Side-chain edits in a minibinder against CheW

The target is the chemotaxis protein CheW from Gammaproteobacteria: METALTEHDVASKTALPMQGQVSSESAEEQGVSESADFLSFKLDSELYGVEINDVEEIRVWERPTPIPHAPEFVKGVINLRGMIVPVVDLRCRFGVGRSEYLPSTVVIVLRLKLDESERLMGLVVDAVSDVVSQGQNELYPSVGESLVTPYLQGLLNVGDQVMSLLNTEELLNIERVLGRES

The starting binder, and first parent sequence, is: QPPVYTDEVIARVLREMAQEPHTPEAINRYADIFEEAERQAEARGNPRLAKIARLFGRIYRQLREQLQ

Co-folded model of the target and the binder:
Amino acid sequence: METALTEHDVASKTALPMQGQVSSESAEEQGVSESADFLSFKLDSELYGVEINDVEEIRVWERPTPIPHAPEFVKGVINLRGMIVPVVDLRCRFGVGRSEYLPSTVVIVLRLKLDESERLMGLVVDAVSDVVSQGQNELYPSVGESLVTPYLQGLLNVGDQVMSLLNTEELLNIERVLGRES
Amino acid sequence: QPPVYTDEVIARVLREMAQEPHTPEAINRYADIFEEAERQAEARGNPRLAKIARLFGRIYRQLREQLQ
Repeated sequence: METALTEHDVASKTALPMQGQVSSESAEEQGVSESADFLSFKLDSELYGVEINDVEEIRVWERPTPIPHAPEFVKGVINLRGMIVPVVDLRCRFGVGRSEYLPSTVVIVLRLKLDESERLMGLVVDAVSDVVSQGQNELYPSVGESLVTPYLQGLLNVGDQVMSLLNTEELLNIERVLGRES
Repeated sequence: QPPVYTDEVIARVLREMAQEPHTPEAINRYADIFEEAERQAEARGNPRLAKIARLFGRIYRQLREQLQ
């Protein structure tokens, strides 16, 4: 008999010495995707992204109801199925120039689930672009500092472009939006 | 008869959409595609694809309404 070769898969059991669990089975409960997905969008010529699971809705831009005395980058509020949602202009917030509010202008509504609450915020952007899978790509840090830096989770290569991935929790930080002083 | 909208098919649709001008014909086509893709994804229990299709379906339906 040949097959005396014992190439056996012993790829079991040796991965469980860890007590603090870093389980790889979490992917099955979240759906079929094995990697994070991002909704990409443009501000001027630059590509940005957010985790698509944080996106509640994408809407065509319509001028929101103004909030008296709000910072200039807070354009107002909208009514989303009974919820009052603040709308923030990202060009303004990031100092990328003036928004033109064209027919292609959209509002990306993000939702952040917290232990006992949730926050919603609309982001005005020039256009949505694509859904980008992270796949095997690794995020890498930016160099230097800018108005975007406090909100930046990392950079990701997308084809020939670099996408600035934003941190939803930092974007939706209420103290930075409504009570901002620094 | 309608195509089966899998994750791979919709990824291709999104790439084509990004390269295509928003003519009335394209807007109508994409609104129909994403509406059907959402329906199929829900029937198959694919929440990722259902969410993608819902997000893009809503905005293309808004764009189609503006054509009127």

All structures and effects on binding described here are computational predictions, and none has been measured.

The first mutant combines I59D and L63Y in helix 3 of the binder, where I59 rests against CheW V60 and V106, and L63 against V60. The predicted verdict is much poorer binding. The mutant cannot be placed reliably on the target. A charge facing two valines is a likely cause, although the bulky tyrosine may contribute.

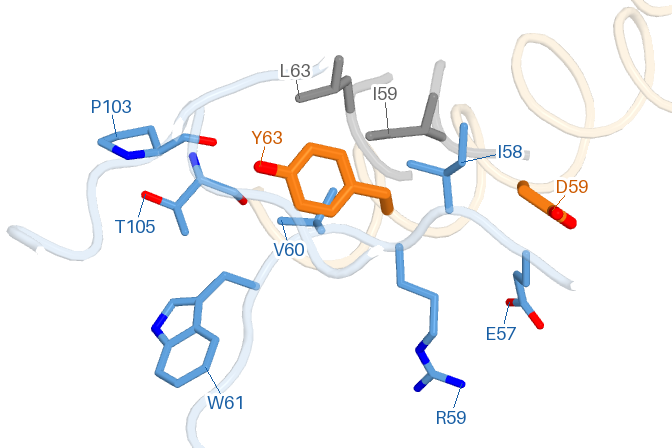
I59D and L63Y overlaid on the parent pose near CheW I58, V60 and P103, with old side chains gray, new ones orange and target residues blue. Throughout, dashed lines are the polar contacts of just the one model drawn; only those that persist from model to model count as bonds in the text.

N46D and R48E alter a binder loop residue with no stable contact and a helix 3 arginine that forms a salt bridge with CheW D37. If tested, this mutant is expected to fall far behind the parent sequence. No dependable complex emerges, plausibly because glutamate turns the attraction to D37 into repulsion.

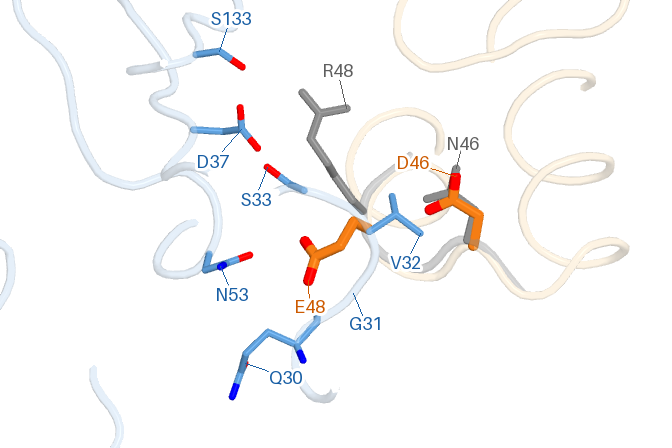
R48E and N46D overlaid on the parent pose near CheW S33, D37 and N53.

A18S changes a helix 1 residue that grazes CheW S129, and the accompanying I52V shortens a helix 3 side chain lying against CheW V131. Under these edits, predicted affinity drops sharply. Both contacts persist while the binder shifts, so the contacts explain little, and neither edit can be blamed alone.

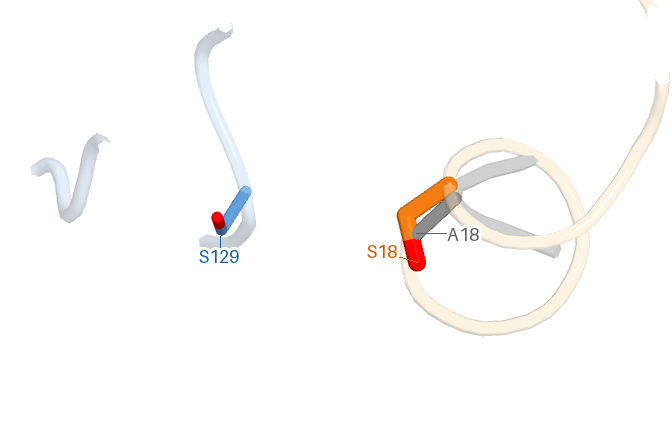
A18S beside CheW S129, with the parent binder overlaid on the new pose.

F56L replaces a helix 3 phenylalanine that sits against CheW L39 and V131. Binding is computed to worsen greatly, and the mutant has no well-defined position on the target. Since leucine is also hydrophobic, this patch probably needs the size or flat shape of the ring.

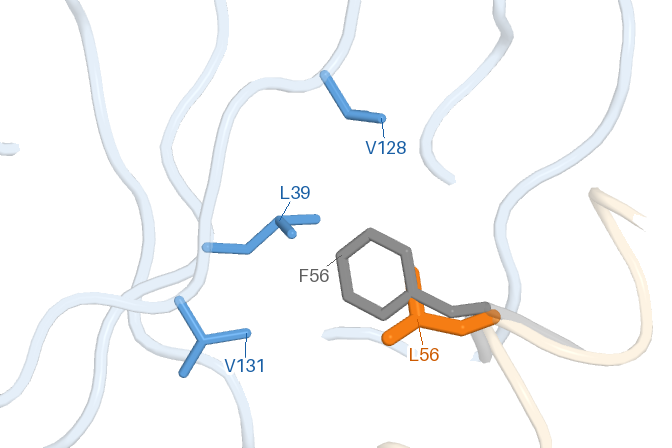
F56L overlaid on the parent pose near CheW L39, V128 and V131.

A26E, at a helix 2 site with no lasting target contact, is paired with Q66A, at a helix 3 glutamine that brushes CheW V60. This mutant is predicted to come out behind the parent sequence. Neither new residue engages the target, the binder moves, and its I59 leaves CheW V60 and V106. That lost packing may account for the decline.

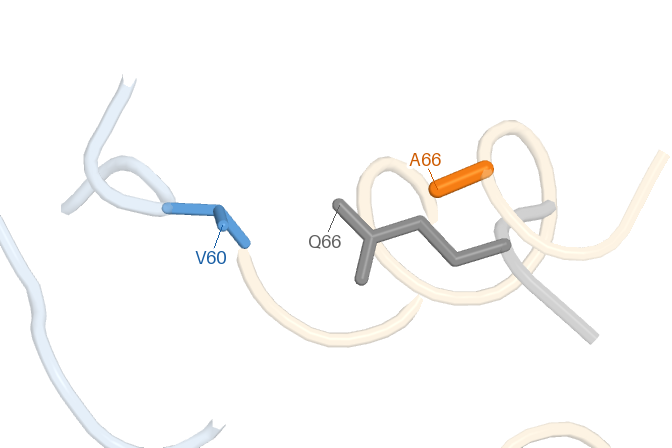
Q66A beside CheW V60.

K51L removes a helix 3 lysine that hydrogen-bonds to the backbone of CheW I52, N53 and V55. With this edit, modelled affinity falls steeply. In a shifted pose, the leucine lies against CheW I52 and N53. Its side chain cannot donate hydrogen bonds, and packing appears to be a poor substitute for them.

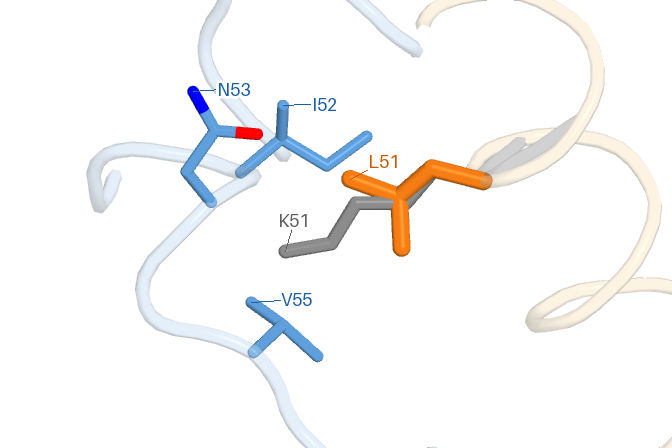
K51L near CheW I52, N53 and V55, with the parent binder overlaid on the new pose.

Q19E and Q66R replace two binder glutamines, the first in helix 1 without a regular partner, the second lightly touching CheW V60. The computed verdict is roughly unchanged binding, and the parent sequence stays. Binder E19 remains free of the target, while R66 leans on CheW V60 and hydrogen-bonds to the backbone of P103. These added contacts bring no evident net gain.

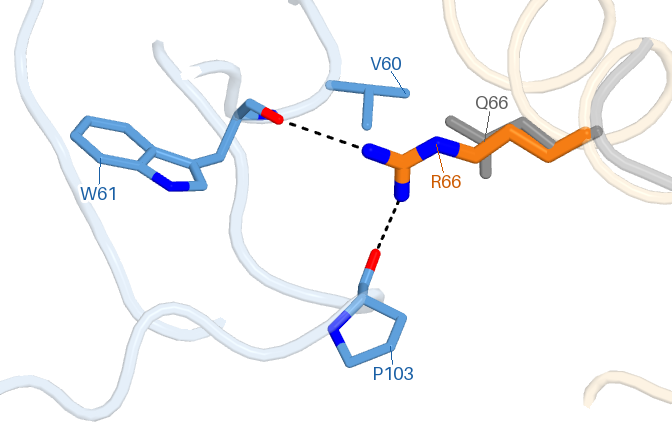
Q66R near CheW V60, W61 and P103.

K51T puts a small polar residue in place of the lysine bonded to the backbone of CheW I52, N53 and V55. In a test, it would be expected to trail the parent sequence by a wide margin. Threonine holds no stable contact, and the binder shifts, its R54 gaining a hydrogen bond to the backbone of CheW E56. Together with K51L, this suggests that the site needs both reach and a hydrogen-bond donor.

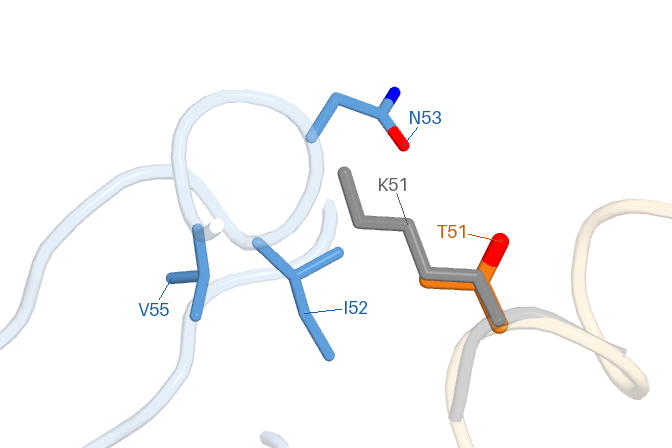
K51T near CheW I52, N53 and V55.

Q66M exchanges the glutamine at the edge of CheW V60 for a nonpolar side chain. Under this edit, predicted affinity moves downward. Methionine does settle against V60, but the pose changes and binder R58 no longer packs against CheW E57. The local gain may come at the expense of the fit elsewhere.

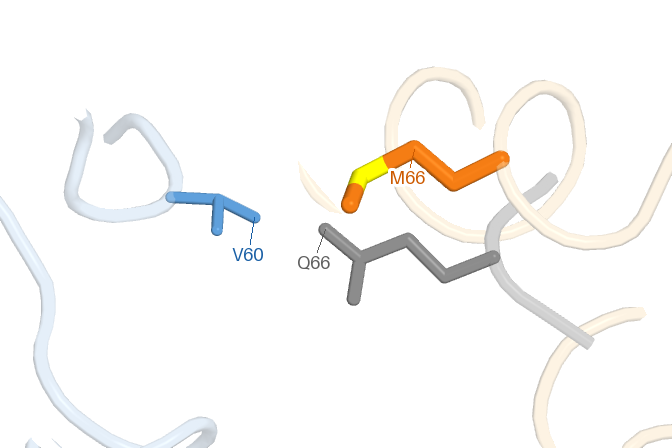
Q66M beside CheW V60.

H22L and R58G come together. Binder H22 is a loop residue with no consistent contact, whereas R58, in helix 3, lies against CheW E57 in a salt bridge but is also near the positive CheW R81. Binding is predicted to improve, and the mutant becomes the parent sequence. Binder L22 now rests on CheW P103, and G58 just grazes CheW I58. As the pose shifts, binder R54 bonds to the backbone of CheW E56, while binder I59 loses CheW V60 and V106. New loop packing, relief of charge repulsion, or both could outweigh the lost salt bridge.

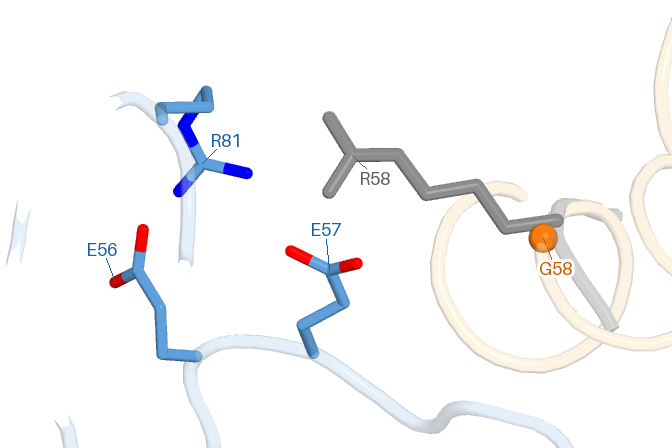
R58G near CheW E56, E57 and R81.

L22Y enlarges the loop leucine on CheW P103, while R48D reverses the charge paired with CheW D37. If tested, the pair is expected to finish well behind the new parent sequence. The tyrosine only skims CheW P103 and S104, and the aspartate keeps just a faint contact with CheW S33. As with R48E, an acid near D37 is a likely liability, though looser loop packing may also matter.

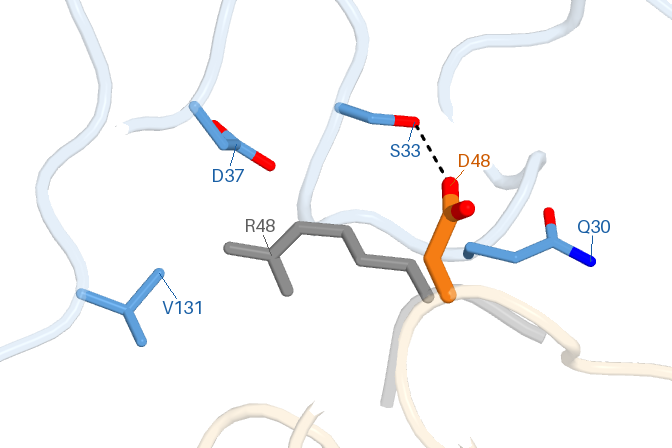
R48D near CheW Q30, S33, D37 and V131.

L55W and Q66V both fall in helix 3, where L55 nestles among CheW I52, V55, E57 and I58, and Q66 now hydrogen-bonds to CheW E62. With these edits, computed affinity declines greatly. No reliable binding arrangement is found. Tryptophan may be too large for the leucine's site, and valine cannot keep the glutamine's hydrogen bond.

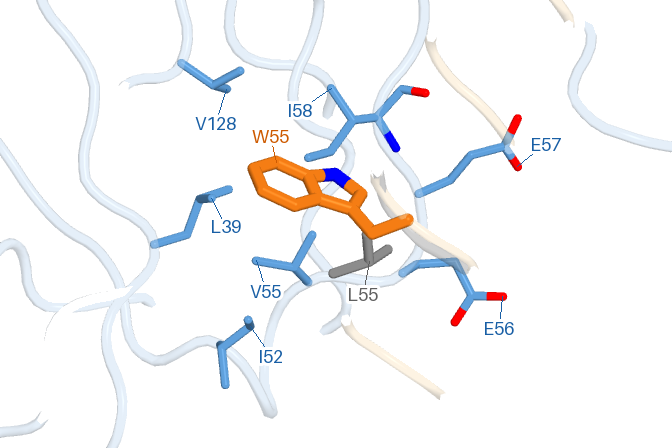
L55W overlaid on the parent pose among CheW I52, V55, E57 and I58.

I59L changes the branching of a helix 3 side chain that, in the current parent sequence, packs against CheW I58. The predicted verdict is much stronger binding, and the edit is carried forward. Leucine keeps I58 and also reaches CheW V60 and V106. Elsewhere, binder L22 gains packing against CheW S104, and binder Q62 against CheW R59. Because the two isomers are equal in size, shape is the likely reason: branching farther from the backbone seems to suit this hydrophobic patch, and leucine also favors a helix.

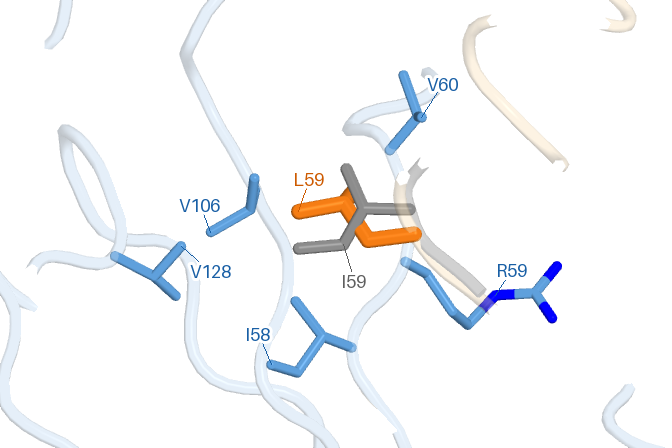
I59L near CheW I58, V60 and V106.

L55N places an amide where the binder's leucine meets CheW I52, V55, E57 and I58. This mutant is expected to test far below the parent sequence. Its placement on the target is uncertain, probably because a short polar side chain cannot replace leucine on this largely nonpolar surface.

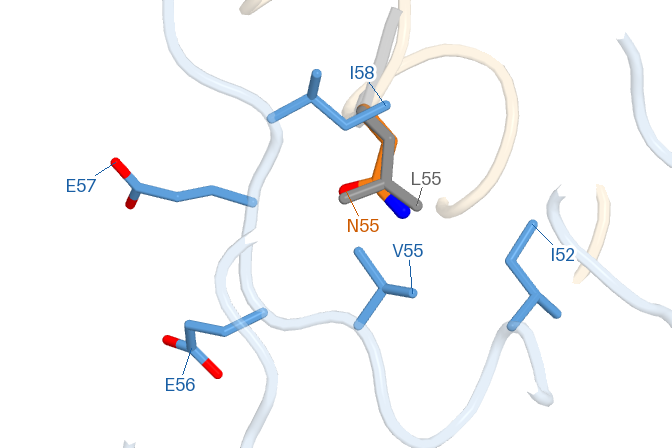
L55N overlaid on the parent pose among CheW I52, V55, E57 and I58.

R48T and K51Y remove two positive charges from the binder. R48 pairs with CheW D37 and now also hydrogen-bonds to S133, while the lysine holds the backbone of CheW I52, N53 and V55. Under these edits, modelled affinity moves far downward. The binder adopts a different pose, with its threonine on CheW E118 and L120, and its tyrosine against CheW R119, L172 and I174, bonding to the L172 backbone. The original polar contacts thus appear to help specify where the helix sits.

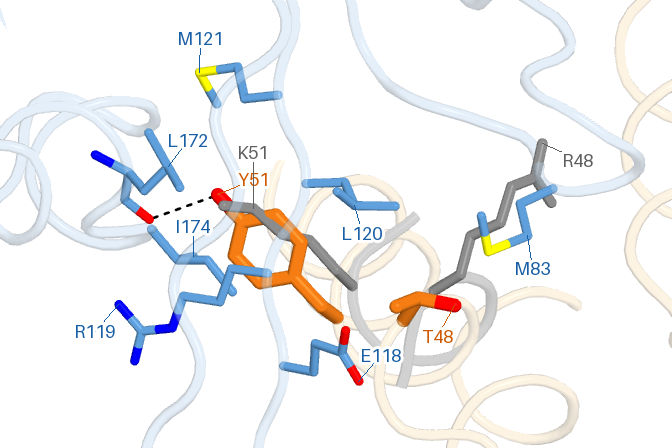
K51Y and R48T near CheW E118, R119, L120 and L172, with the parent binder overlaid on the new pose.

R15E alters a helix 1 arginine in slight contact with CheW D130, and I52M alters the binder isoleucine on CheW V131. The computed result is a large loss of binding. Glutamate finds no stable partner and methionine still meets V131, but binder R48 loses its bond to CheW S133, and binder F56 its packing on CheW V128. Repulsion from D130 or a poorer fit at position 52 could be responsible.

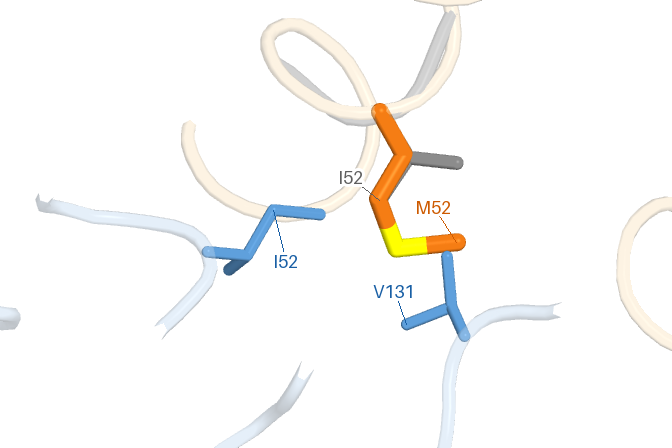
I52M near CheW I52 and V131, with the parent binder overlaid on the new pose.

L55V and F56L shrink adjacent binder residues, the first lying on CheW I52, V55, E57 and I58, the second on CheW L39, V128 and V131. The mutant is predicted to lag far behind the parent sequence. It yields no trustworthy pose, presumably because too little hydrophobic packing remains. F56L was already damaging alone, so the share due to valine is unknown.

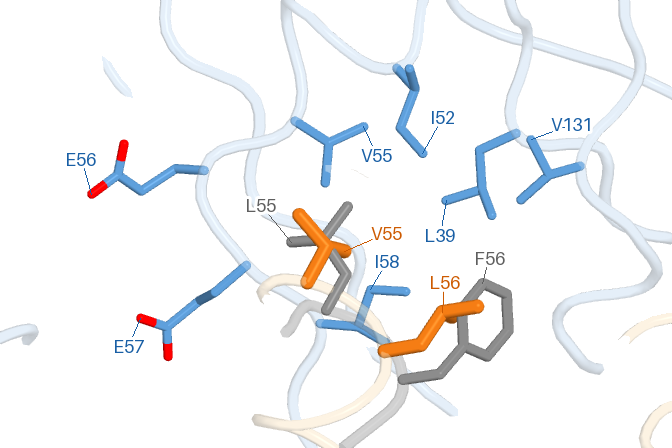
L55V and F56L near CheW L39, I52, V55, I58 and V131.

M17R and L63R introduce arginines at a helix 1 site that brushes CheW S129 and a helix 3 site that rests on CheW V60. Under these edits, predicted affinity moves upward, and both are kept. Binder R17 hydrogen-bonds to the backbone of CheW V128 and S129, whereas binder R63 only skirts CheW V60, P103, S104 and V106. Binder F56 loses its packing on CheW V131. The new backbone bonds plausibly outweigh the reduced packing, although neither edit is examined alone.

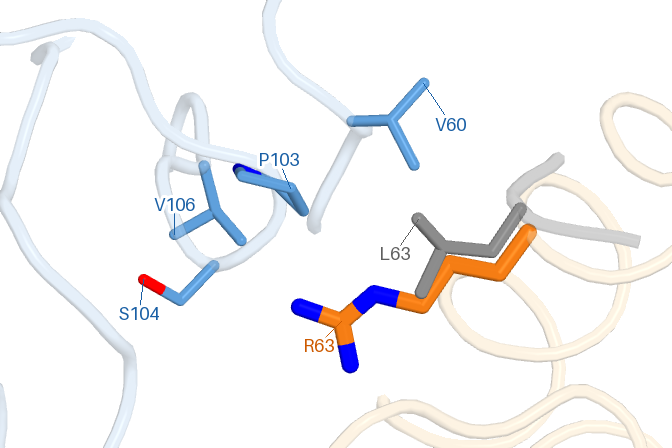
L63R near CheW V60, P103, S104 and V106.

The best design carries M17R, H22L, R58G, I59L and L63R, has a confidently modelled interface, and is predicted to bind far better than the start. Its sequence is: QPPVYTDEVIARVLRERAQEPLTPEAINRYADIFEEAERQAEARGNPRLAKIARLFGGLYRQRREQLQ

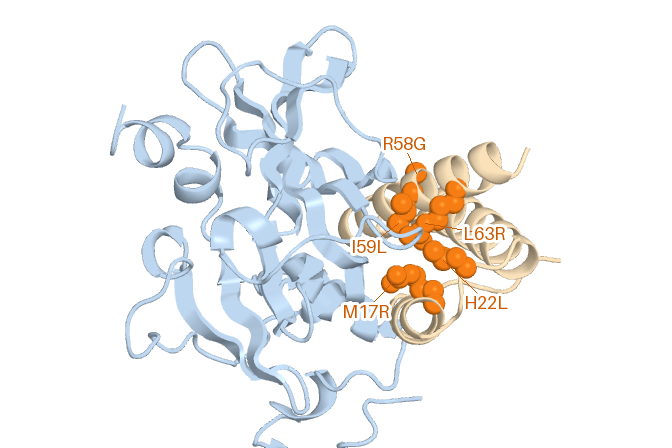
The final complex, with CheW pale blue, the binder pale orange and the side chains that differ from the start as orange spheres.

The predictions favor a binder that lays a closely fitted hydrophobic helix face across the strands of CheW. This means leucine at binder position 55 against CheW I52, V55, E57 and I58, phenylalanine at 56 against CheW L39 and V128, and leucine in preference to isoleucine at 59 against CheW I58, V60 and V106. Binder L14 and I52 cover CheW V131, and a loop leucine at 22 extends the packing to CheW P103 and S104.

Around this core, the models favor long polar side chains, especially arginine at 48 for CheW D37 and lysine at 51 for the backbone of CheW I52, N53 and V55. Binder R17, R54 and Q62 add further hydrogen bonds to the target backbone, and binder Q66 bonds to CheW E62. The salt bridge from position 58, close to CheW R81, appears dispensable, at least alongside L22.

The predictions argue most directly against replacing the lysine at 51 with a short or nonpolar residue, making 55 polar, removing the ring at 56, or placing methionine at 66. Acids at 48 or 59, a larger or smaller residue at 55, and valine or methionine at 52 also look unfavorable, though that evidence comes only from paired edits.